Reshaping an antibody against an HPr family phosphocarrier protein

A glutamate near the end of a helix stands out on this target, an HPr family phosphocarrier protein from a Planctomycetota bacterium: the starting antibody Fv folds a heavy-chain loop around it. All structures and binding effects described here are computed, not measured.

Target sequence: MSEEVQAEVVLKNKYGLHARPATLIAQTAKPFRSTISLEKDGTRVDAKSIFGMLTLAAESGSRLIITARGEDASEAVARLSEVIESFDVDD

Starting Fv: VH: QVQLKESGPGLVAPSQSLSITCTVSGFSLSDAAVNWIRQPPGKGLEWLGMILRSGRTYYNSALKSRLSITKDNSKSQVFLKMNSLQTDDTARYYCARYRRFLFRETYKAYWGQGTLVTVSA VL: DIQMTQTTSSLSASLGDRVTISCRASHDITGKLNWYQQKPDGTLKLLIYYTDNLHSGVPSRFSGSGSGTDYSLTISNLEQEDVATYFCQQRGWVEMTFGGGTKLEIK

Structure prediction before any mutation:
Amino acid sequence: MSEEVQAEVVLKNKYGLHARPATLIAQTAKPFRSTISLEKDGTRVDAKSIFGMLTLAAESGSRLIITARGEDASEAVARLSEVIESFDVDD
Amino acid sequence: QVQLKESGPGLVAPSQSLSITCTVSGFSLSDAAVNWIRQPPGKGLEWLGMILRSGRTYYNSALKSRLSITKDNSKSQVFLKMNSLQTDDTARYYCARYRRFLFRETYKAYWGQGTLVTVSA
Amino acid sequence: DIQMTQTTSSLSASLGDRVTISCRASHDITGKLNWYQQKPDGTLKLLIYYTDNLHSGVPSRFSGSGSGTDYSLTISNLEQEDVATYFCQQRGWVEMTFGGGTKLEIK
Repeated sequence: MSEEVQAEVVLKNKYGLHARPATLIAQTAKPFRSTISLEKDGTRVDAKSIFGMLTLAAESGSRLIITARGEDASEAVARLSEVIESFDVDD
Repeated sequence: QVQLKESGPGLVAPSQSLSITCTVSGFSLSDAAVNWIRQPPGKGLEWLGMILRSGRTYYNSALKSRLSITKDNSKSQVFLKMNSLQTDDTARYYCARYRRFLFRETYKAYWGQGTLVTVSA
Repeated sequence: DIQMTQTTSSLSASLGDRVTISCRASHDITGKLNWYQQKPDGTLKLLIYYTDNLHSGVPSRFSGSGSGTDYSLTISNLEQEDVATYFCQQRGWVEMTFGGGTKLEIK
């Protein structure tokens, strides 16, 4: 059907998905035309929404699934994976 | 102190394969991505690809069919392989790491010194 | 693919001058643009990240500006140590691309 791209990432930063990483993820996601979601334990939120992502309450070590659908979905998943994997472990 | 150092063959004949090793210290490859970039003599920089801490790889689409990036976390080594070399693949090859600091909102970029590879008939 | 264009390939200026180096992206890169200095010995140094953020240890006479597709690096009060080639680099897409470089010489 419509093309969907997924990737799994693990949060390694000490304080998990707090406002700073949520802001960076949203800023990275927003220019992409694809719809993009972040999922933890079956709960799925909009990766372009800071507030939505904060509701995941994802802690350090959380396994997250990035899903994108749209013409730039592969680039979006790749870029968000790189950003999340770039978080300093001491943050 | 983060360091990256490239080691390559120096001279390679056309149609052969290139293998370059990036040896890193001061960080773990399980925590960081590594990028490969090259610069032909007298020309600009060309990104070749990267390998994420997870092992997932991404390549320059123009070169993707000829490139392979792998790593060995236990040896602190990243490997670049490029097939079907031609003379215009002559370049200085660099490995590089970029690091983001969330609380300081800064980047740091760490580059190796590069290794020259000459492809000569 | 994103193309990064630096239309000026070389530039000559005098000590103390203010110079501006331009970089244009083929697509909106939303400010995710870095500037690098490459000294004549080939060493690369990050100067500016995210359009206008000065990297640690870089003199304040360097500054960046721009948005969308158009970006600039400005060097005020040019010094001899600024003899180098300057590259812009986009990070808005997974495929990083660099401009062709602008070689700065002092006369």

That glutamate is Glu85. Antibody residues are marked HC (heavy chain) or LC (light chain) and numbered sequentially along each chain; unmarked residues belong to the target. Each trial modifies the incumbent, the best design so far, and is compared with it.

Trial 1 puts valine in place of HC Arg100, which lies near Arg79, and tyrosine in place of HC Phe103, which rests against Tyr15, His18 and Asp91. Both are in CDR-H3. Predicted binding is greatly improved, and this becomes the incumbent. The new side chains only graze the target, so relief of repulsion between the arginines is a plausible explanation.

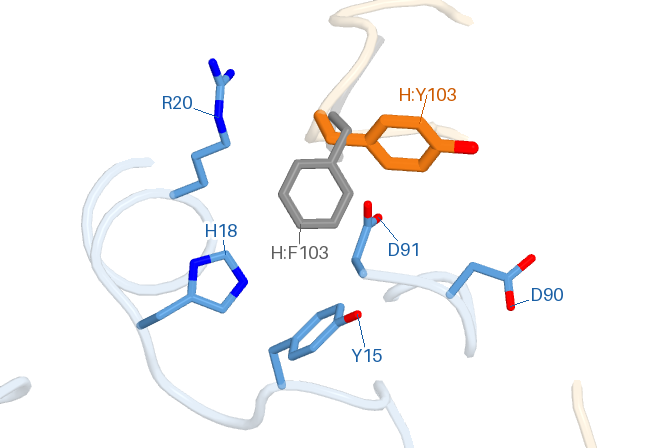
Tyrosine in place of HC Phe103 near Tyr15, His18 and Asp91, with the old side chain gray, the new one orange and target residues blue. Throughout, dashed lines are the polar contacts of just the one model drawn; the text counts only contacts that most of the models share.

Trial 2 has arginine in place of HC Met50, which touches Glu82, and tyrosine in place of HC Leu102, which nestles among Arg20, Pro21, Leu24, Phe87 and Asp91. Computed binding goes down sharply. No reliable pose emerges; perhaps the larger side chains do not fit.

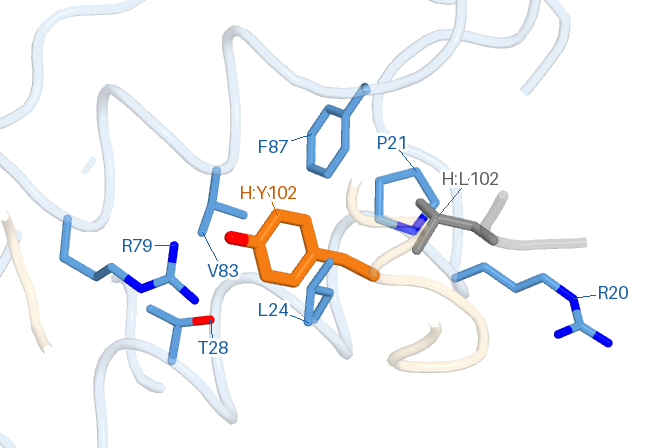
Tyrosine in place of HC Leu102, overlaid on the earlier pose near Pro21, Leu24 and Phe87.

Trial 3 tests aspartate in place of HC Tyr103, which grazes Arg20 and Asp91, and glycine in place of LC Arg91, a CDR-L3 residue near Arg79 that pairs with Glu82. Predicted binding is much weaker. The aspartate forms a salt bridge with Arg20, but this apparently cannot offset losses that include the bridge to Glu82.

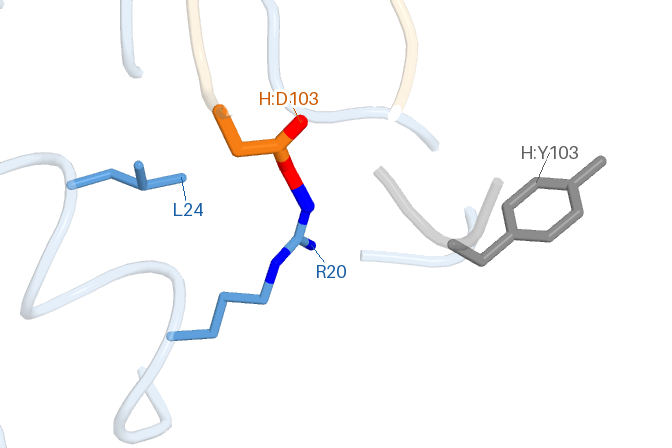
Aspartate in place of HC Tyr103 near Arg20 and Leu24, with the old binder overlaid on the new pose.

Trial 4 brings serine in place of HC Arg56, which bonds to Glu85 and the Glu8 backbone, and phenylalanine in place of HC Arg99, the partner of Asp88. The modelled interaction gets far weaker. Serine makes no lasting contact and phenylalanine only brushes Asp88, suggesting that these acidic patches favor positive partners.

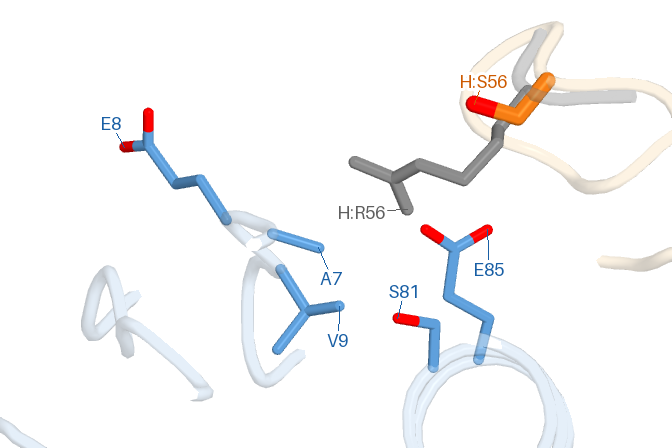
Serine in place of HC Arg56 near Glu8, Ser81 and Glu85.

Trial 5 again puts aspartate in place of HC Tyr103, beside Arg20 and Asp91, now with tyrosine in place of LC Trp93, which lies against Phe32 and Glu75. Predicted binding is reduced. The tyrosine keeps only Phe32, and the aspartate forms no salt bridge, so lost packing may go uncompensated.

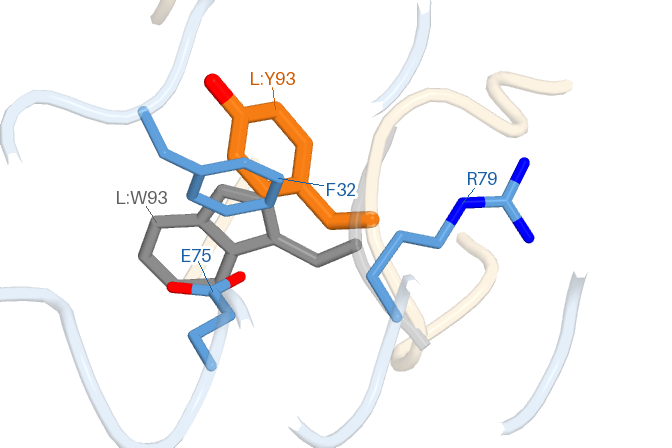
Tyrosine in place of LC Trp93 near Phe32, Glu75 and Arg79.

Trial 6 uses arginine in place of HC Ser54, whose backbone and hydroxyl both hydrogen-bond to Glu85, and tyrosine in place of LC Arg91, the partner of Glu82. The variant is predicted to bind far more weakly and has no dependable pose. Disturbing the partners of both glutamates may be the cause.

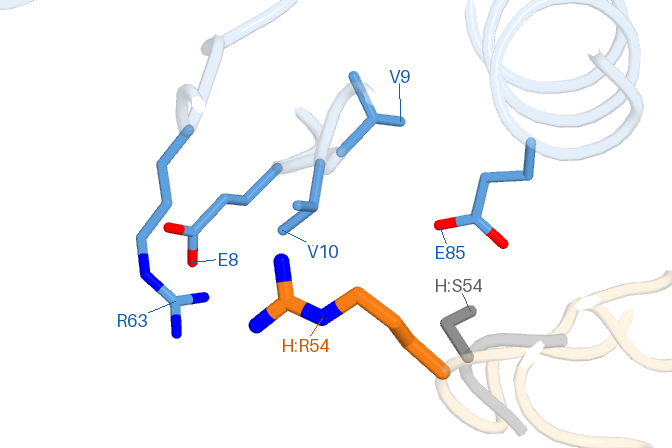
Arginine in place of HC Ser54 near Val10, Arg63 and Glu85.

Trial 7 combines glutamate in place of HC Tyr58, which leans on Ala78, with histidine in place of HC Tyr103, near Arg20 and Asp91. Computed binding drops steeply. The glutamate still touches Ala78 and the histidine's backbone bonds to Arg20 and Asp91, but contacts with Glu8, Pro31 and Glu75 disappear. Added negative charge probably suits this acidic helix poorly.

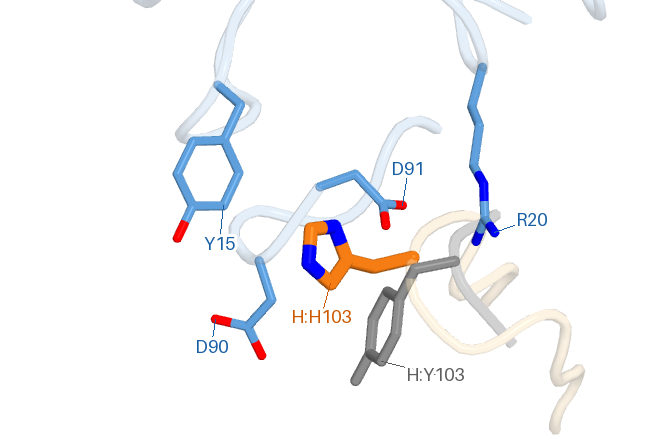
Histidine in place of HC Tyr103 near Tyr15, Arg20 and Asp91.

Trial 8 has isoleucine in place of HC Tyr58, over Ala78, and threonine in place of HC Phe101, against Asp88. Predicted binding is greatly reduced. Isoleucine retains Ala78, threonine only skims Asp88 and Asp91, and light-chain packing on Glu75 and Glu82 is lost. The broad aromatic rings may fill space that smaller side chains cannot.

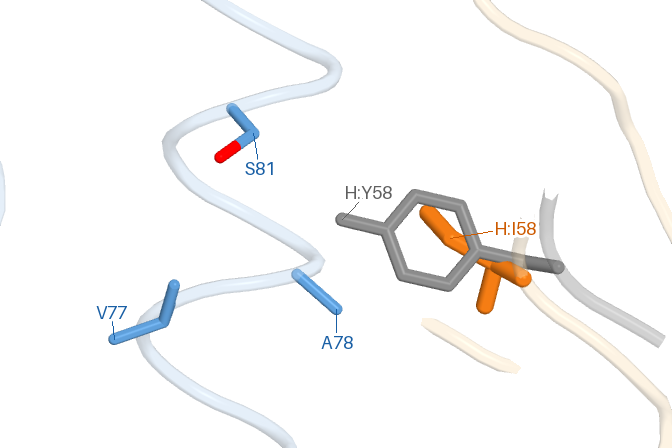
Isoleucine in place of HC Tyr58 near Val77, Ala78 and Ser81.

Trial 9 puts methionine in place of LC Gly92, which grazes Phe32 and Arg79, and lysine in place of LC Met96, which has no stable contact. Predicted binding is stronger, and both replacements enter the incumbent. Methionine packs against Pro31 and its backbone bonds to Arg79, while lysine forms a salt bridge with Glu82. These gains seem to outweigh the lysine's nearness to the positive Arg79.

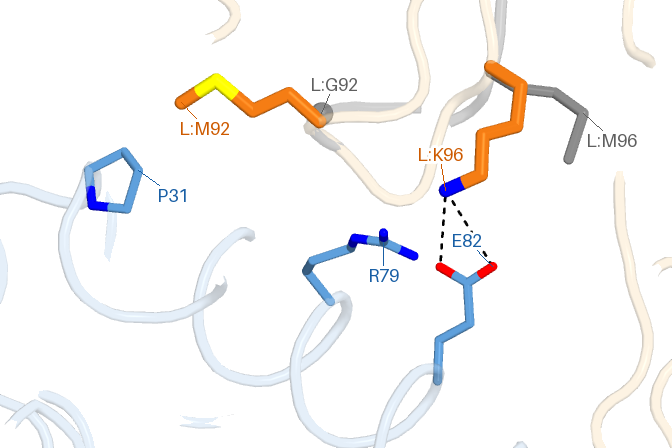
Methionine in place of LC Gly92 and lysine in place of LC Met96 near Pro31, Arg79 and Glu82.

Trial 10 tests glutamine in place of HC Ser54, bonded to Glu85, and tryptophan in place of HC Tyr103, whose backbone now bonds to Arg20. The modelled interaction weakens considerably. The antibody shifts and tryptophan meets His18, but glutamine loses the bonds to Glu85, perhaps because it is too long for serine's position.

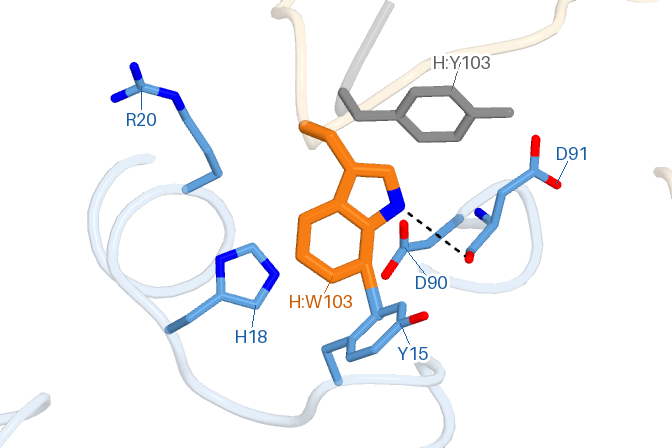
Tryptophan in place of HC Tyr103 near His18, Arg20 and Asp91.

Trial 11 has asparagine in place of HC Asp31, which touches Val89 from CDR-H1; threonine in place of HC Tyr103, backbone-bonded to Arg20; and arginine in place of LC Trp93, against Phe32 and Glu75. Computed binding goes up, and all three are carried forward. Asparagine keeps Val89 and hydrogen-bonds to Lys12, threonine bonds to Asp91 through backbone and hydroxyl, and arginine keeps Glu75. HC Arg99 also gains a bridge to Asp90. Better polar pairing is a likely reason, though no replacement can be credited alone.

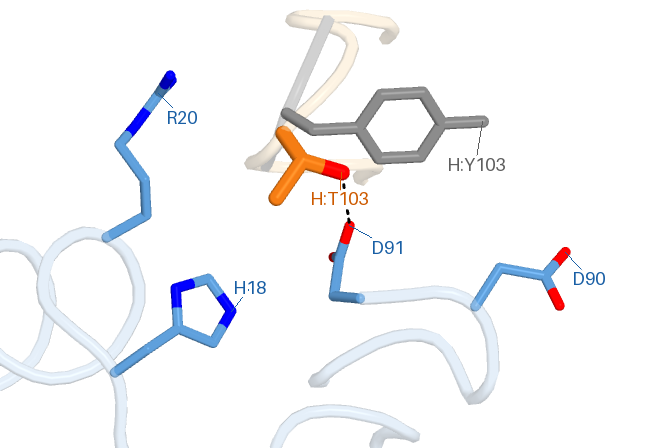
Threonine in place of HC Tyr103 near Arg20, Asp90 and Asp91.

Trial 12 puts asparagine in place of HC Arg53, which bonds to the backbones of Val10, Glu85 and Phe87; aspartate in place of HC Arg99, paired with Asp88 and Asp90; and isoleucine in place of HC Glu105, paired with Arg20. Predicted binding is far weaker. The pose moves, asparagine keeps only the Phe87 bond while touching Ser86, and the other two disengage. The lost charge pairs probably explain much of this.

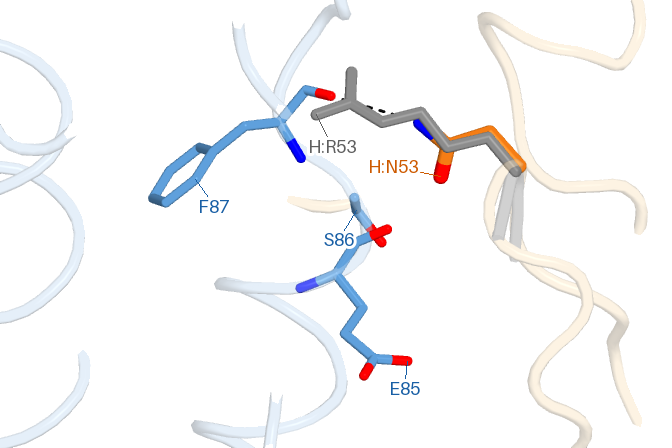
Asparagine in place of HC Arg53 near Glu85, Ser86 and Phe87, with the old binder overlaid on the new pose.

Trial 13 uses threonine in place of HC Ser54, at Glu85, and glutamate in place of HC Tyr58, at Ala78. Computed binding falls a long way. Threonine still bonds to Glu85, but glutamate scarcely reaches Ala78, the antibody shifts, and HC Arg56 releases Glu8 and Glu85. Either the extra methyl group or the negative charge could be responsible.

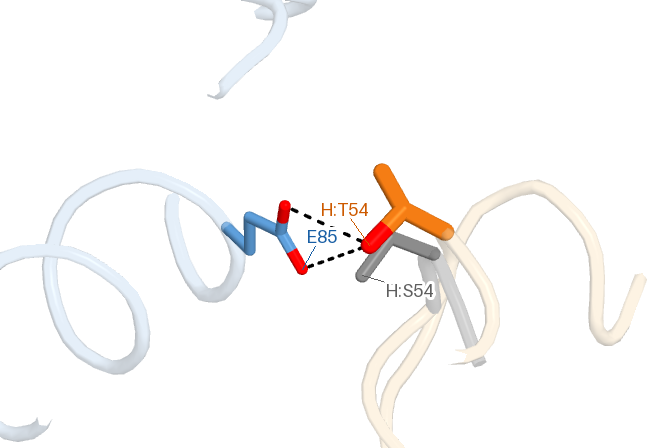
Threonine in place of HC Ser54 beside Glu85.

Trial 14 brings asparagine in place of HC Leu52, which lies against Glu82 and Glu85, and methionine in place of HC Leu102, seated among Arg20, Pro21, Leu24 and Phe87. Predicted binding is severely reduced, with no trustworthy pose. A branched, nonpolar shape may matter at either site.

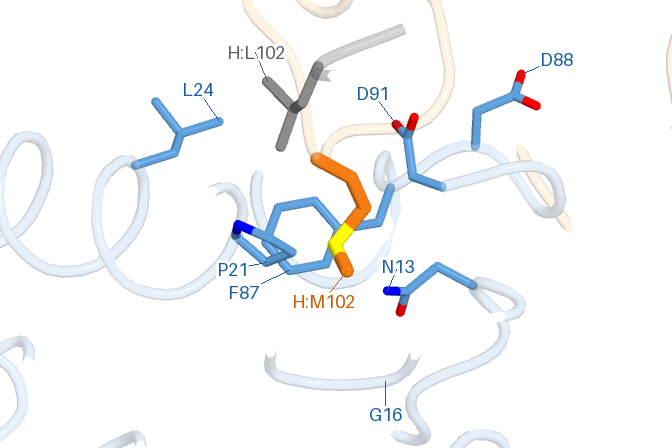
Methionine in place of HC Leu102, overlaid on the earlier pose near Pro21, Leu24 and Phe87.

Trial 15 repeats asparagine in place of HC Leu52, at Glu82 and Glu85, adding lysine in place of backbone-binding HC Arg53 and tyrosine in place of HC Arg104, the partner of Asp90. This variant is predicted to bind much more weakly. Its pose is uncertain, so contacts offer no explanation, although lysine generally cannot reproduce arginine's spread of hydrogen bonds.

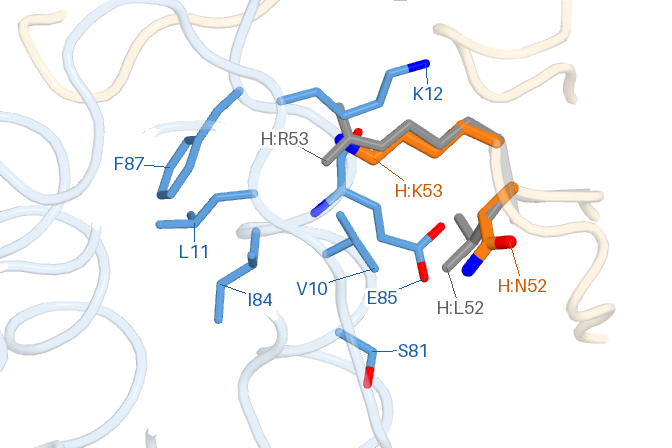
Lysine in place of HC Arg53 and asparagine in place of HC Leu52, overlaid on the earlier pose near Val10, Lys12 and Glu85.

Trial 16 has lysine in place of HC Arg99 and leucine in place of HC Phe101, both touching Asp88, plus arginine in place of HC Leu102, against Pro21, Leu24 and Phe87. The modelled interaction gets much weaker, and no pose is convincing. A charge in that nonpolar patch, next to Arg20, is one plausible cause.

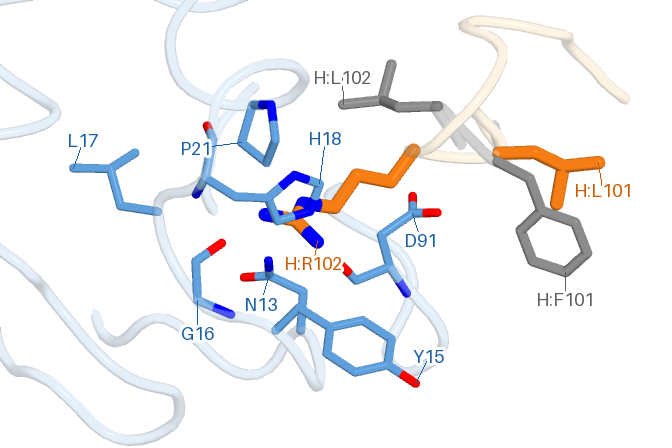
Arginine in place of HC Leu102 and leucine in place of HC Phe101, overlaid on the earlier pose near His18, Pro21 and Asp91.

Trial 17 puts glutamine in place of HC Met50, which touches Glu82, and isoleucine in place of HC Leu52, against Glu82 and Glu85. Predicted binding is weaker. Glutamine hydrogen-bonds to Glu82 and isoleucine keeps both neighbors, so the contacts do not explain the decline.

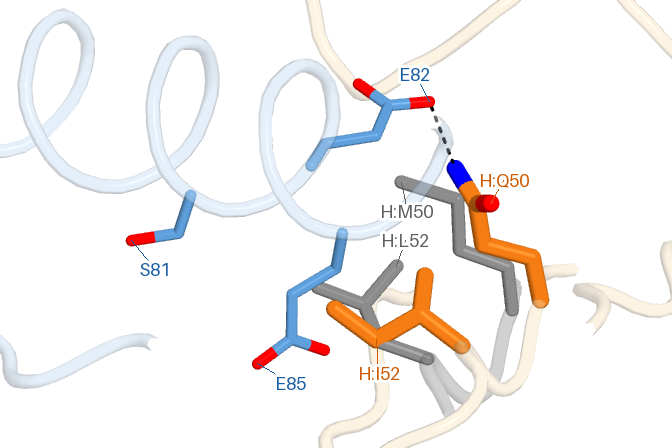
Isoleucine in place of HC Leu52 and glutamine in place of HC Met50 near Ser81, Glu82 and Glu85.

The best design overall comes from trial 11 and is predicted, with a confidently modelled interface, to bind far more tightly than the start. It carries HC Asn31, Val100 and Thr103, and LC Met92, Arg93 and Lys96.

Final Fv: VH: QVQLKESGPGLVAPSQSLSITCTVSGFSLSNAAVNWIRQPPGKGLEWLGMILRSGRTYYNSALKSRLSITKDNSKSQVFLKMNSLQTDDTARYYCARYRVFLTRETYKAYWGQGTLVTVSA VL: DIQMTQTTSSLSASLGDRVTISCRASHDITGKLNWYQQKPDGTLKLLIYYTDNLHSGVPSRFSGSGSGTDYSLTISNLEQEDVATYFCQQRMRVEKTFGGGTKLEIK

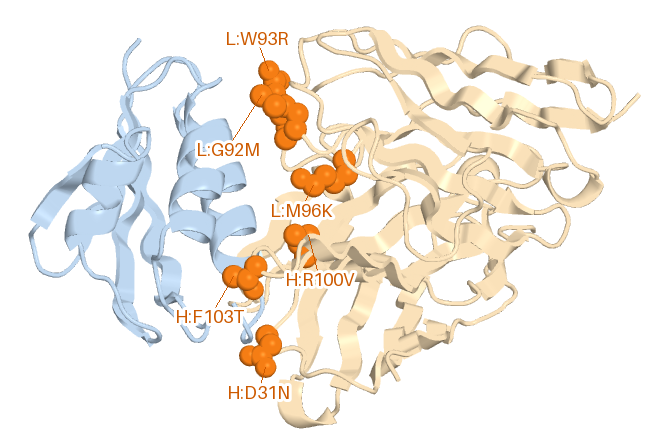
The final complex, with the target pale blue, the binder pale orange and side chains that differ from the start as orange spheres.

The predictions favor a binder that meets this target's acids with positive charges and hydrogen-bond donors. Glu85 is held by CDR-H2, with a small serine at HC 54 and arginines at HC 53 and 56. Asp88, Asp90 and Asp91 suit arginines at HC 99 and 104 and threonine at HC 103, while Glu82 suits lysine at LC 96. Glutamate at HC 105 answers Arg20, and asparagine at HC 31 bonds to Lys12. For packing, the predictions favor leucine at HC 52 and 102, methionine at HC 50 and LC 92, and aromatic rings at HC 58 and 101.

They disfavor arginine at HC 100, acids at HC 58, 99 and 103, larger side chains at HC 54, and departures from leucine at HC 52 and 102. Because every trial combines replacements, these preferences remain inferences about each position.